The target is a HAD family hydrolase from Hyphomicrobiales.

Target sequence: MPRKVVDTLILDLDNTLFDWFAVWYASFEPIYREILKQTGRAEAEIQAEIQNVHRTRRTSEYTFLLEEIEALADSRQRGDIRAKFRDAIELSRQGRDLNLKLYPSVFRSLWRIKDQGTKIVAYTESMAFYSAYRLKRFGLDGVIDIMFSPEDHDMPSGVSVDSMRRLPEEF

Starting nanobody, numbered sequentially along the chain: QVQLVESGGALVQPGGSLRLSCAASGFTSSMLIFRWYRQAPGKEREWVAGMMQFLGITSYEDSVKGRFTISRDDARNTVYLQMNSLKPEDTAVYYCNVFAGTFYWGQGTQVTVSS

Modelled complex:
């Protein structure tokens, strides 16, 4: 008896299709190092501030981290964060680009499942903006039928799109 | 010099429990990602659990959620995998992994779940 095993495949995006930890590490470490350099503060103090922001915003991928770290308040008032973090942001983007890759065989496996008529539903705890970007970079925007993710955060008061230095304008 | 040494693999009956250990030494970074992987005979190595010390985050592959727990003893620099309600399909060599800009692997420890 031929078996159509599933009409719908439900999968977790992060760490199932790609190595989310590696992407996060490569994109965050240059920023973290620059915060330490610019503030001169103890590592434990900066870690606690970052953890507090991540807890309050309920994400470890918070777009506006540099706008909300108290240790950088003086730099924000002077308006020099973009200049001081320019190289770190570029290293962060490069690290993301190098590590944002599907696990071997994932692309072909998902397309084969899709070609068999299976609907593919993905879920993720990553914010919608990051998740949509990742699917497009993987070439899966025609393969994943539905994606469930948390909603993006609103832009904090006084922050403009032009000041979003850790993300490219398109990301 | 970086070293990862796994221990605790054994033969156990279905429904039983095991605790794997991974002693990690020689790392100088405070930003370490600890992981467990497993590989059954004739299959690709698969991720099981991960822990990011810096963020206090843990994550699990769906088939082990609620049964396995990753944890760390900061004082001993040792990572654990507590495996409960073991099933025959959990039979594999379990590998400790640390990511700190590149991957570091242990030699593996065999877990066998059989009647």
């Amino acid at each position: 008896m031929p078996r159509k095993v599933v009409d719908t495949l439900i999968l977790d995006l992060d760490n199932t299709l790609f190595d989310w930890f590696a992407v996060w590490y490569a994109s965050f470490e240059p920023i973290y190092r620059e915060i330490l350099k610019q503030t001169g503060r103890a590592e434990a103090e900066i870690q606690a501030e970052i953890q507090n922001v991540h807890r309050t915003r309920r994400t470890s991928e918070y777009t506006f981290l540099l706008e909300e770290i108290e240790a950088l308040a003086d730099s924000r008032q002077r308006g020099d964060i973009r200049a001081k973090f320019r190289d770190a942001i570029e290293l962060s983007r490069q690290g993301r680009d190098l590590n944002l890759k599907l696990y071997p065989s994932v692309f072909r496996s998902l397309w084969r499942i899709k070609d068999q008529g299976t609907k593919i539903v993905a879920y993720t705890e990553s914010m919608a903006f990051y998740s949509a970007y990742r699917l497009k970079r993987f070439g899966l925007d025609g393969v994943i039928d539905i994606m469930f993710s948390p909603e993006d955060h609103d832009m904090p008061s006084g922050v403009s799109v032009d000041s979003m230095r850790r993300l490219p304008e398109e990301f | 010099q970086v070293q990862l040494v796994e221990s605790g693999g054994a033969l156990v009956q279905p429904g039983g429990s095991l605790r794997l250990s991974c002693a990690a030494s020689g790392f100088t970074s405070s930003m370490l990602i600890f992981r467990w992987y497993r590989q059954a005979p004739g299959k690709e190595r698969e991720w099981v659990a991960g822990m990011m010390q810096f963020l206090g985050i843990t994550s699990y592959e769906d088939s082990v959620k609620g049964r396995f727990t990753i944890s760390r003893d900061d004082a001993r620099n040792t990572v654990y995998l507590q495996m409960n309600s073991l099933k025959p399909e959990d039979t594999a060599v379990y590998y400790c992994n640390v990511f700190a800009g590149t991957f570091y692997w242990g030699q593996g420890t065999q877990v066998t779940v059989s009647s």

All structures and effects described here are computed, and none has been measured experimentally.

## Step 1: I33L+L55I

With I33L in CDR1 and L55I in CDR2, predicted affinity falls. In the starting design, our template, Ile33 rests against the target's Phe21 and Tyr25, and Leu55 against its Trp24. Both edits stay hydrophobic but move a branch point, so shape may matter. The variant cannot be placed reliably, and neither edit can be singled out.

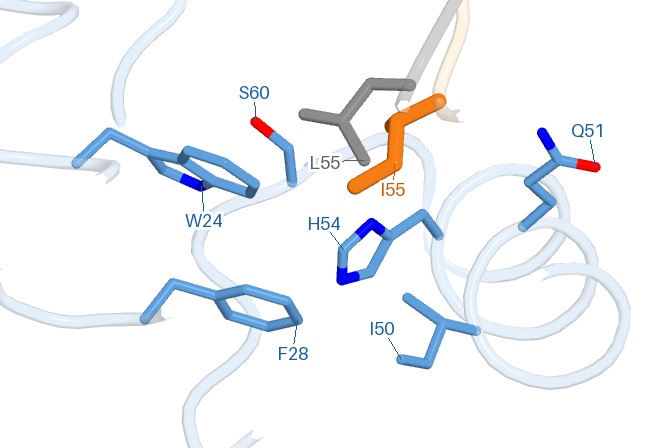
L55I near target Trp24, Phe28 and Ile50, with the old side chain gray, the new one orange and target residues blue. Each close-up shows one of several predicted models, with close polar atoms joined by dashes; the description keeps to bonds found in a majority of the models.

## Step 2: L55V

L55V alone ranks about level with the template, which stays. The shorter valine still reaches the target's Trp24, apparently preserving what leucine contributes here.

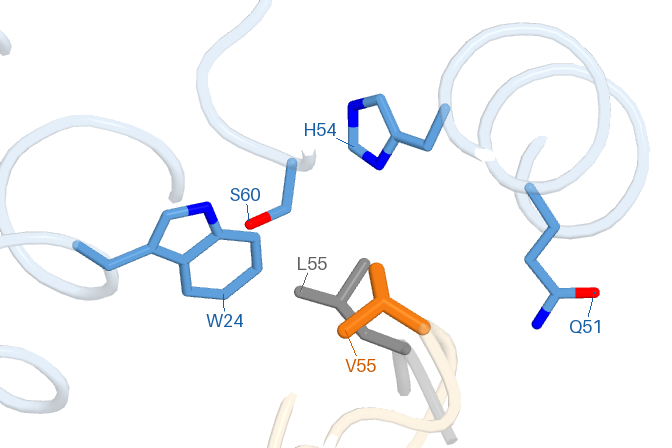
L55V with target Trp24, Gln51, His54 and Ser60.

## Step 3: F54I

F54I, in CDR2, is predicted to bind more tightly. Phe54 lies against the target's Phe28, Tyr32, Gln47 and Ile50, with a backbone hydrogen bond to Gln51. Isoleucine keeps only Tyr32 and Gln47, but the binder's Leu55 now reaches Phe28 and Ile50, and its Ile57 meets target Ser60. The smaller side chain may let the whole loop settle better. This becomes the template.

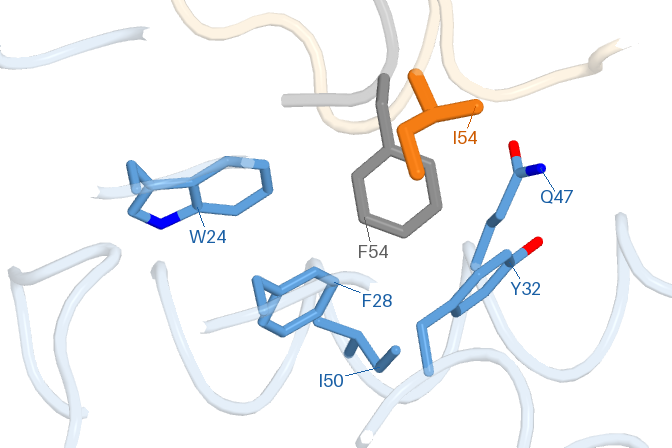
F54I among target Trp24, Phe28, Tyr32, Gln47 and Ile50.

## Step 4: S30K+R35E

The CDR1 pair S30K+R35E ranks far lower. In the template, Ser30 hydrogen-bonds to the target's Glu43, and Arg35 forms a salt bridge with its Asp19. No dependable pose emerges for the variant. Glutamate would put a negative charge opposite Asp19, a plausible cause, although the lysine may contribute. Both edits are dropped.

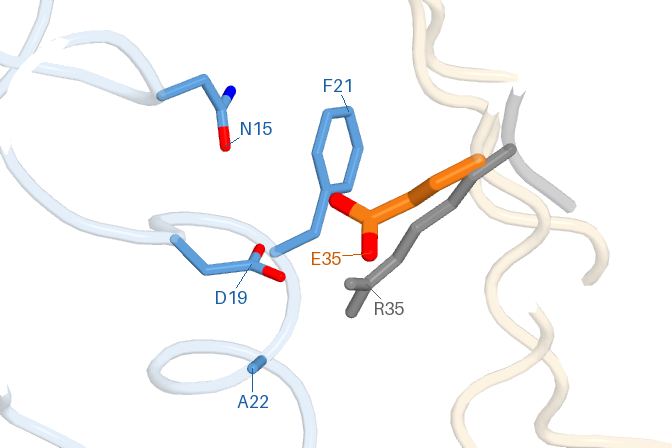
R35E near target Asn15, Asp19, Phe21 and Ala22.

## Step 5: M52I+L55Q

Combining M52I and L55Q in CDR2 is expected to hurt, so the template stays. Ile52 keeps methionine's contacts with the target's Trp20, Phe21 and Trp24. Leu55 nestles among target Trp24, Phe28, Gln47, Ile50 and Gln51, whereas Gln55 only grazes Ile50, Gln51 and His54. A polar amide probably suits this largely hydrophobic patch poorly, though the edits are not separated.

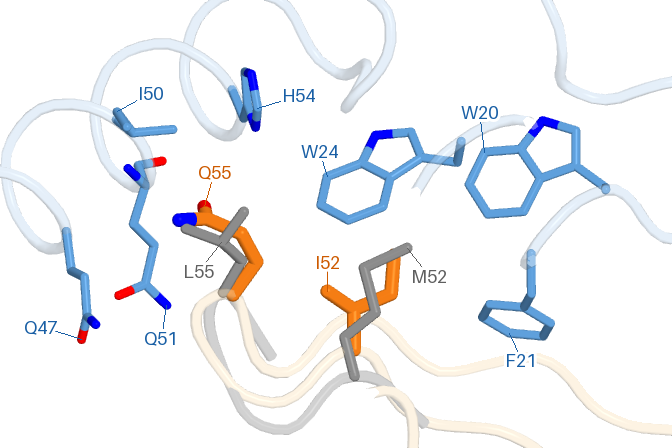
L55Q and M52I with target Trp20, Phe21, Trp24, Ile50 and Gln51.

## Step 6: R35T+L55F

R35T+L55F is much less likely to bind, by the model, and is set aside. Threonine is short and uncharged, so it cannot replace Arg35's salt bridge to target Asp19. Phenylalanine adds bulk where Leu55 meets the target's Trp24 and Phe28. Without a trustworthy pose, this step cannot apportion the loss.

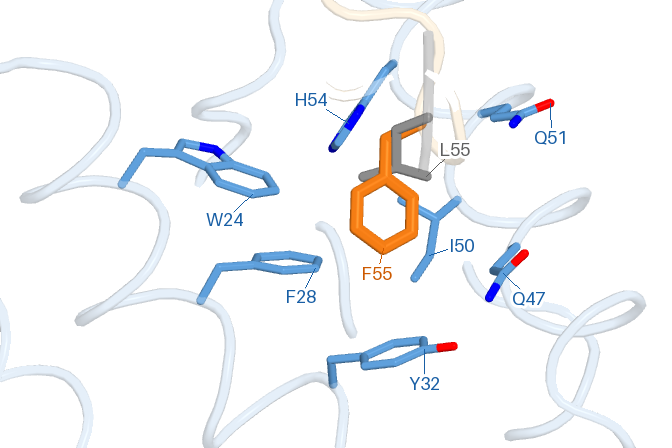
L55F near target Trp24, Phe28, Ile50 and Gln51.

## Step 7: I33K+T58R

Predicted affinity falls sharply with I33K+T58R. Ile33 normally covers the target's Phe21 and Tyr25, while Thr58 in CDR2 just brushes Phe21. The variant's placement is uncertain, but burying a charge where isoleucine sat could be costly, and the arginine's share is unknown. Neither edit is kept.

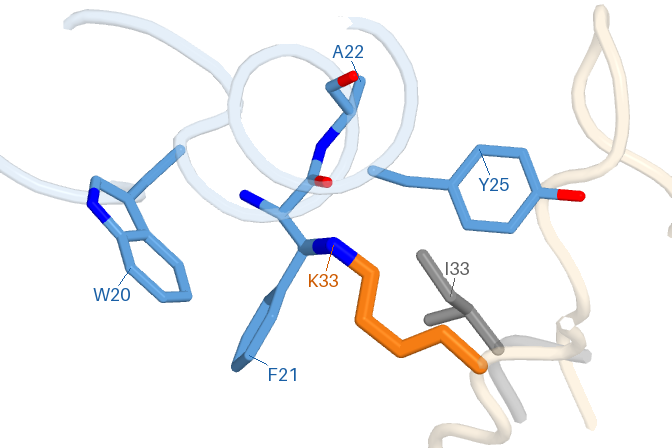
I33K beside target Trp20, Phe21, Ala22 and Tyr25.

## Step 8: G101N

G101N, in CDR3, leaves predicted affinity essentially unchanged. Gly101 skims the target's Tyr25, and asparagine adds only a glancing contact with Glu29. The position seems to have room for a side chain without gaining from this one. The template keeps glycine.

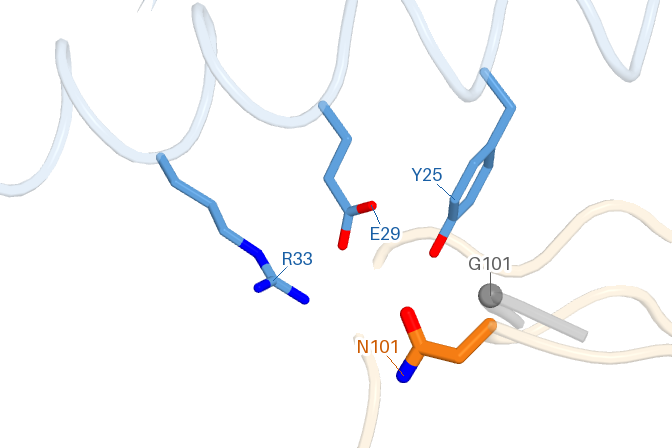
G101N with target Tyr25, Glu29 and Arg33.

## Step 9: R35H

R35H is predicted to bind more weakly and is not kept. The model finds no convincing pose, but this single edit does isolate position 35. Histidine is shorter than arginine and mostly neutral, so losing the salt bridge to target Asp19 is the likely explanation.

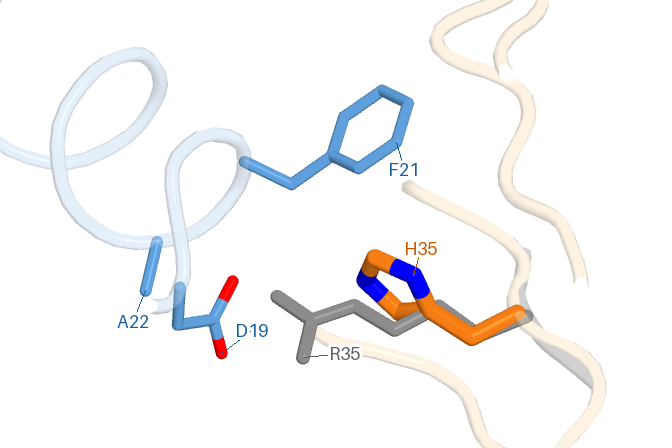
R35H laid onto the earlier design's pose, near target Asp19, Phe21 and Ala22.

## Step 10: R35Y+G101F

R35Y+G101F ranks far below the template, which stands. Tyrosine offers no positive charge to the target's Asp19, and phenylalanine puts a large ring where Gly101 skims target Tyr25. The complex is too uncertain to read contacts from, but the result fits the other Arg35 replacements.

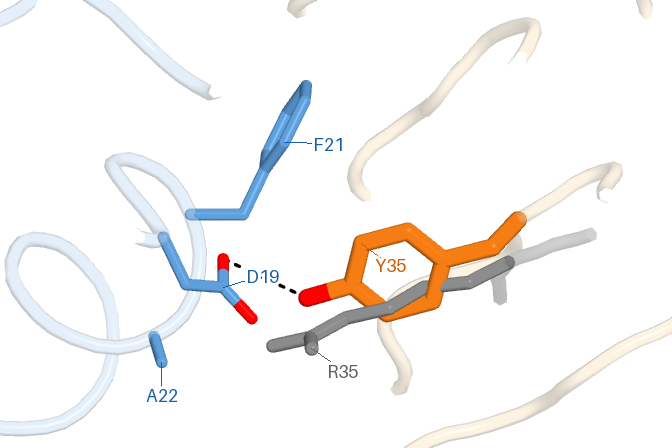
R35Y near target Asp19, Phe21 and Ala22.

## Step 11: I33N

On its own, I33N is expected to hurt badly, and it is discarded. No reliable pose remains. Asparagine is close to isoleucine in size but polar, which suggests that the target's Phe21 and Tyr25 rings need a hydrophobic partner. Given step 1, its shape may count too.

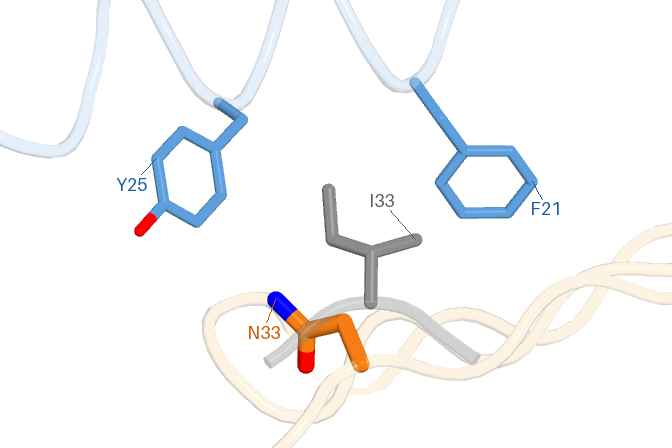
I33N laid onto the earlier design's pose, beside target Phe21 and Tyr25.

## Step 12: L55F+F99I

With L55F in CDR2 and F99I in CDR3, predicted affinity rises sharply, giving a new template. Phe55 retains leucine's contacts with the target's Trp24, Phe28, Ile50 and Gln51, though not Gln47. Phe99 reaches only target Tyr25 in the outgoing template, while Ile99 also meets Phe21 and Ala22.

Elsewhere, the binder's Arg35 now leans on target Phe21, and the backbones of Ile54 and Gly101 hydrogen-bond to target Gln51 and Tyr25, respectively. Ile57 loses target Ser60. The binder may be seating more closely, but neither edit can take sole credit. Since Phe55 is accommodated here, R35T looks the likelier cause of step 6's loss.

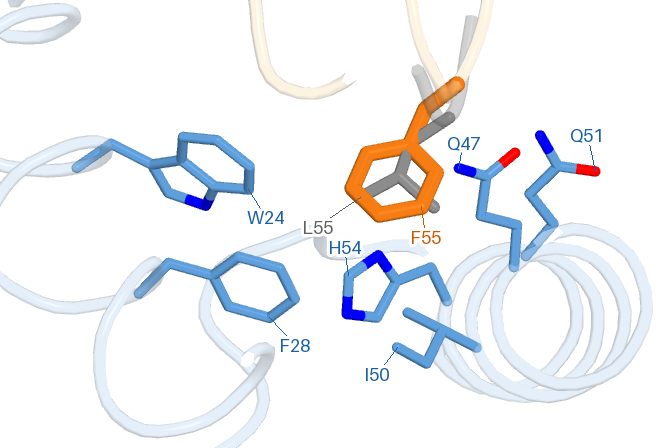
L55F among target Trp24, Phe28, Gln47, Ile50, Gln51 and His54.

## Step 13: F55L+G101V

F55L+G101V makes little difference to the ranking, and the template stays. Leu55 keeps the target's Trp24 and meets His54 and Ser60, while the binder's Ile54 takes over Phe28 and Ile50 and also touches Trp24. Val101 loses glycine's backbone hydrogen bond to target Tyr25. Positions 54 and 55 seem able to share one patch, and the tolerated reversal hints that Ile99 matters more in step 12.

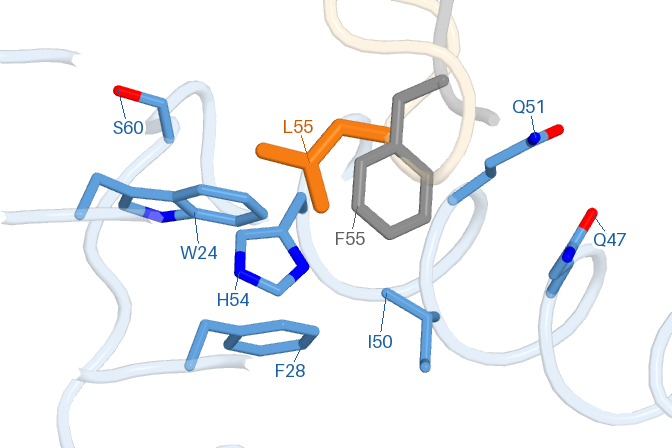
F55L near target Trp24, Phe28, Ile50, His54 and Ser60.

## Step 14: I99Y+A100S

The CDR3 pair I99Y+A100S is less likely to bind, by the model, and is dropped. Tyr99 keeps the target's Ala22 and Tyr25 but loses Phe21. Ser100 makes a backbone hydrogen bond to Tyr25, which alanine only grazes. However, the binder's Met31 and Ile54 lose their backbone hydrogen bonds to target Tyr25 and Gln51, and Ile33 loses target Trp24. A ring at 99 may hold the binder slightly off the surface, though the serine could also contribute.

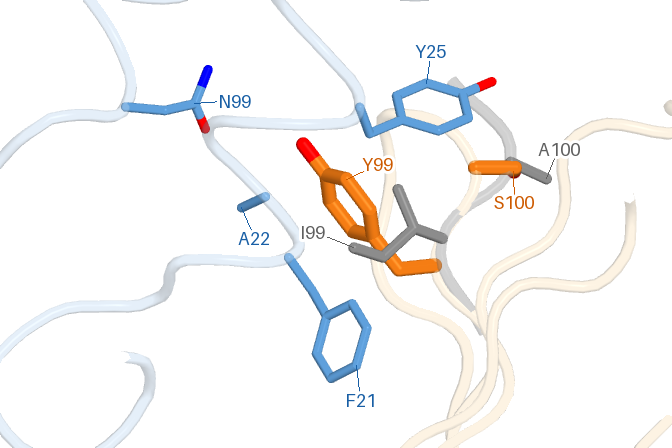
I99Y and A100S with target Phe21, Ala22, Tyr25 and Asn99.

## Step 15: S29Q+M52I

S29Q in CDR1 plus M52I in CDR2 ranks higher and is carried forward. Ser29 hydrogen-bonds to the target's Arg33, whereas Gln29 finds no lasting partner. Ile52 touches the same target residues as methionine: Trp20, Phe21 and Trp24. The binder's Phe55 gains target Gln47, and Ile54 loses its hydrogen bond to Gln51. These contacts do not explain the gain, although it does point to L55Q as the problem in step 5.

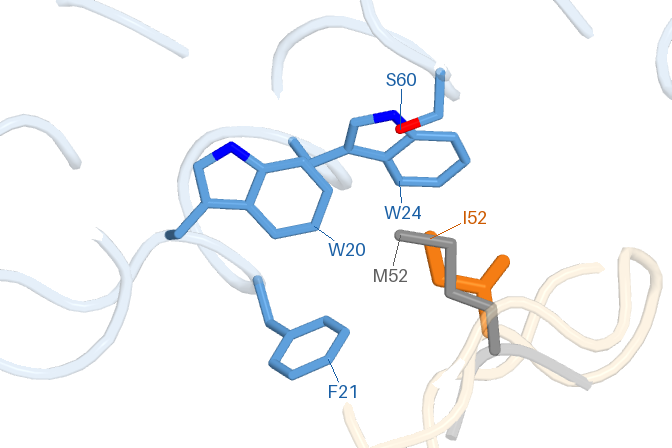
M52I with target Trp20, Phe21, Trp24 and Ser60.

## What the target wants

The best design overall carries S29Q+M52I+F54I+L55F+F99I and ranks far above the start, with a confidently predicted interface.

Final sequence: QVQLVESGGALVQPGGSLRLSCAASGFTQSMLIFRWYRQAPGKEREWVAGMIQIFGITSYEDSVKGRFTISRDDARNTVYLQMNSLKPEDTAVYYCNVIAGTFYWGQGTQVTVSS

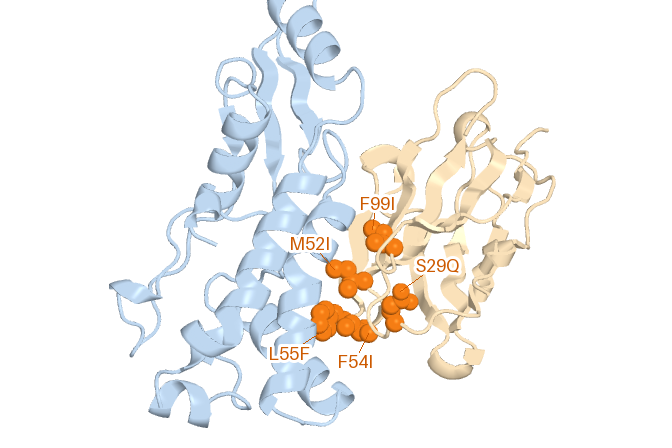
The final complex, with the target pale blue, the binder pale orange and side chains that differ from the start as orange spheres.

The predictions favor hydrophobic cover for the target's aromatic helical face, formed by Trp20, Phe21, Trp24, Tyr25, Phe28 and Tyr32. On the binder, that means isoleucine at 33, isoleucine or methionine at 52, and phenylalanine or leucine at 55. Bigger is not always better: isoleucine ranks above phenylalanine at 54, and appears preferable to a ring at 99. The binder's Met31 also covers much of this face, but is never varied.

They also favor keeping the binder's Arg35 opposite target Asp19, since every variant replacing it ranks lower. Avoid losing that charge, or putting polar or charged side chains at 33 and probably 55. Position 101 is more forgiving, with asparagine or valine bringing no evident gain or loss.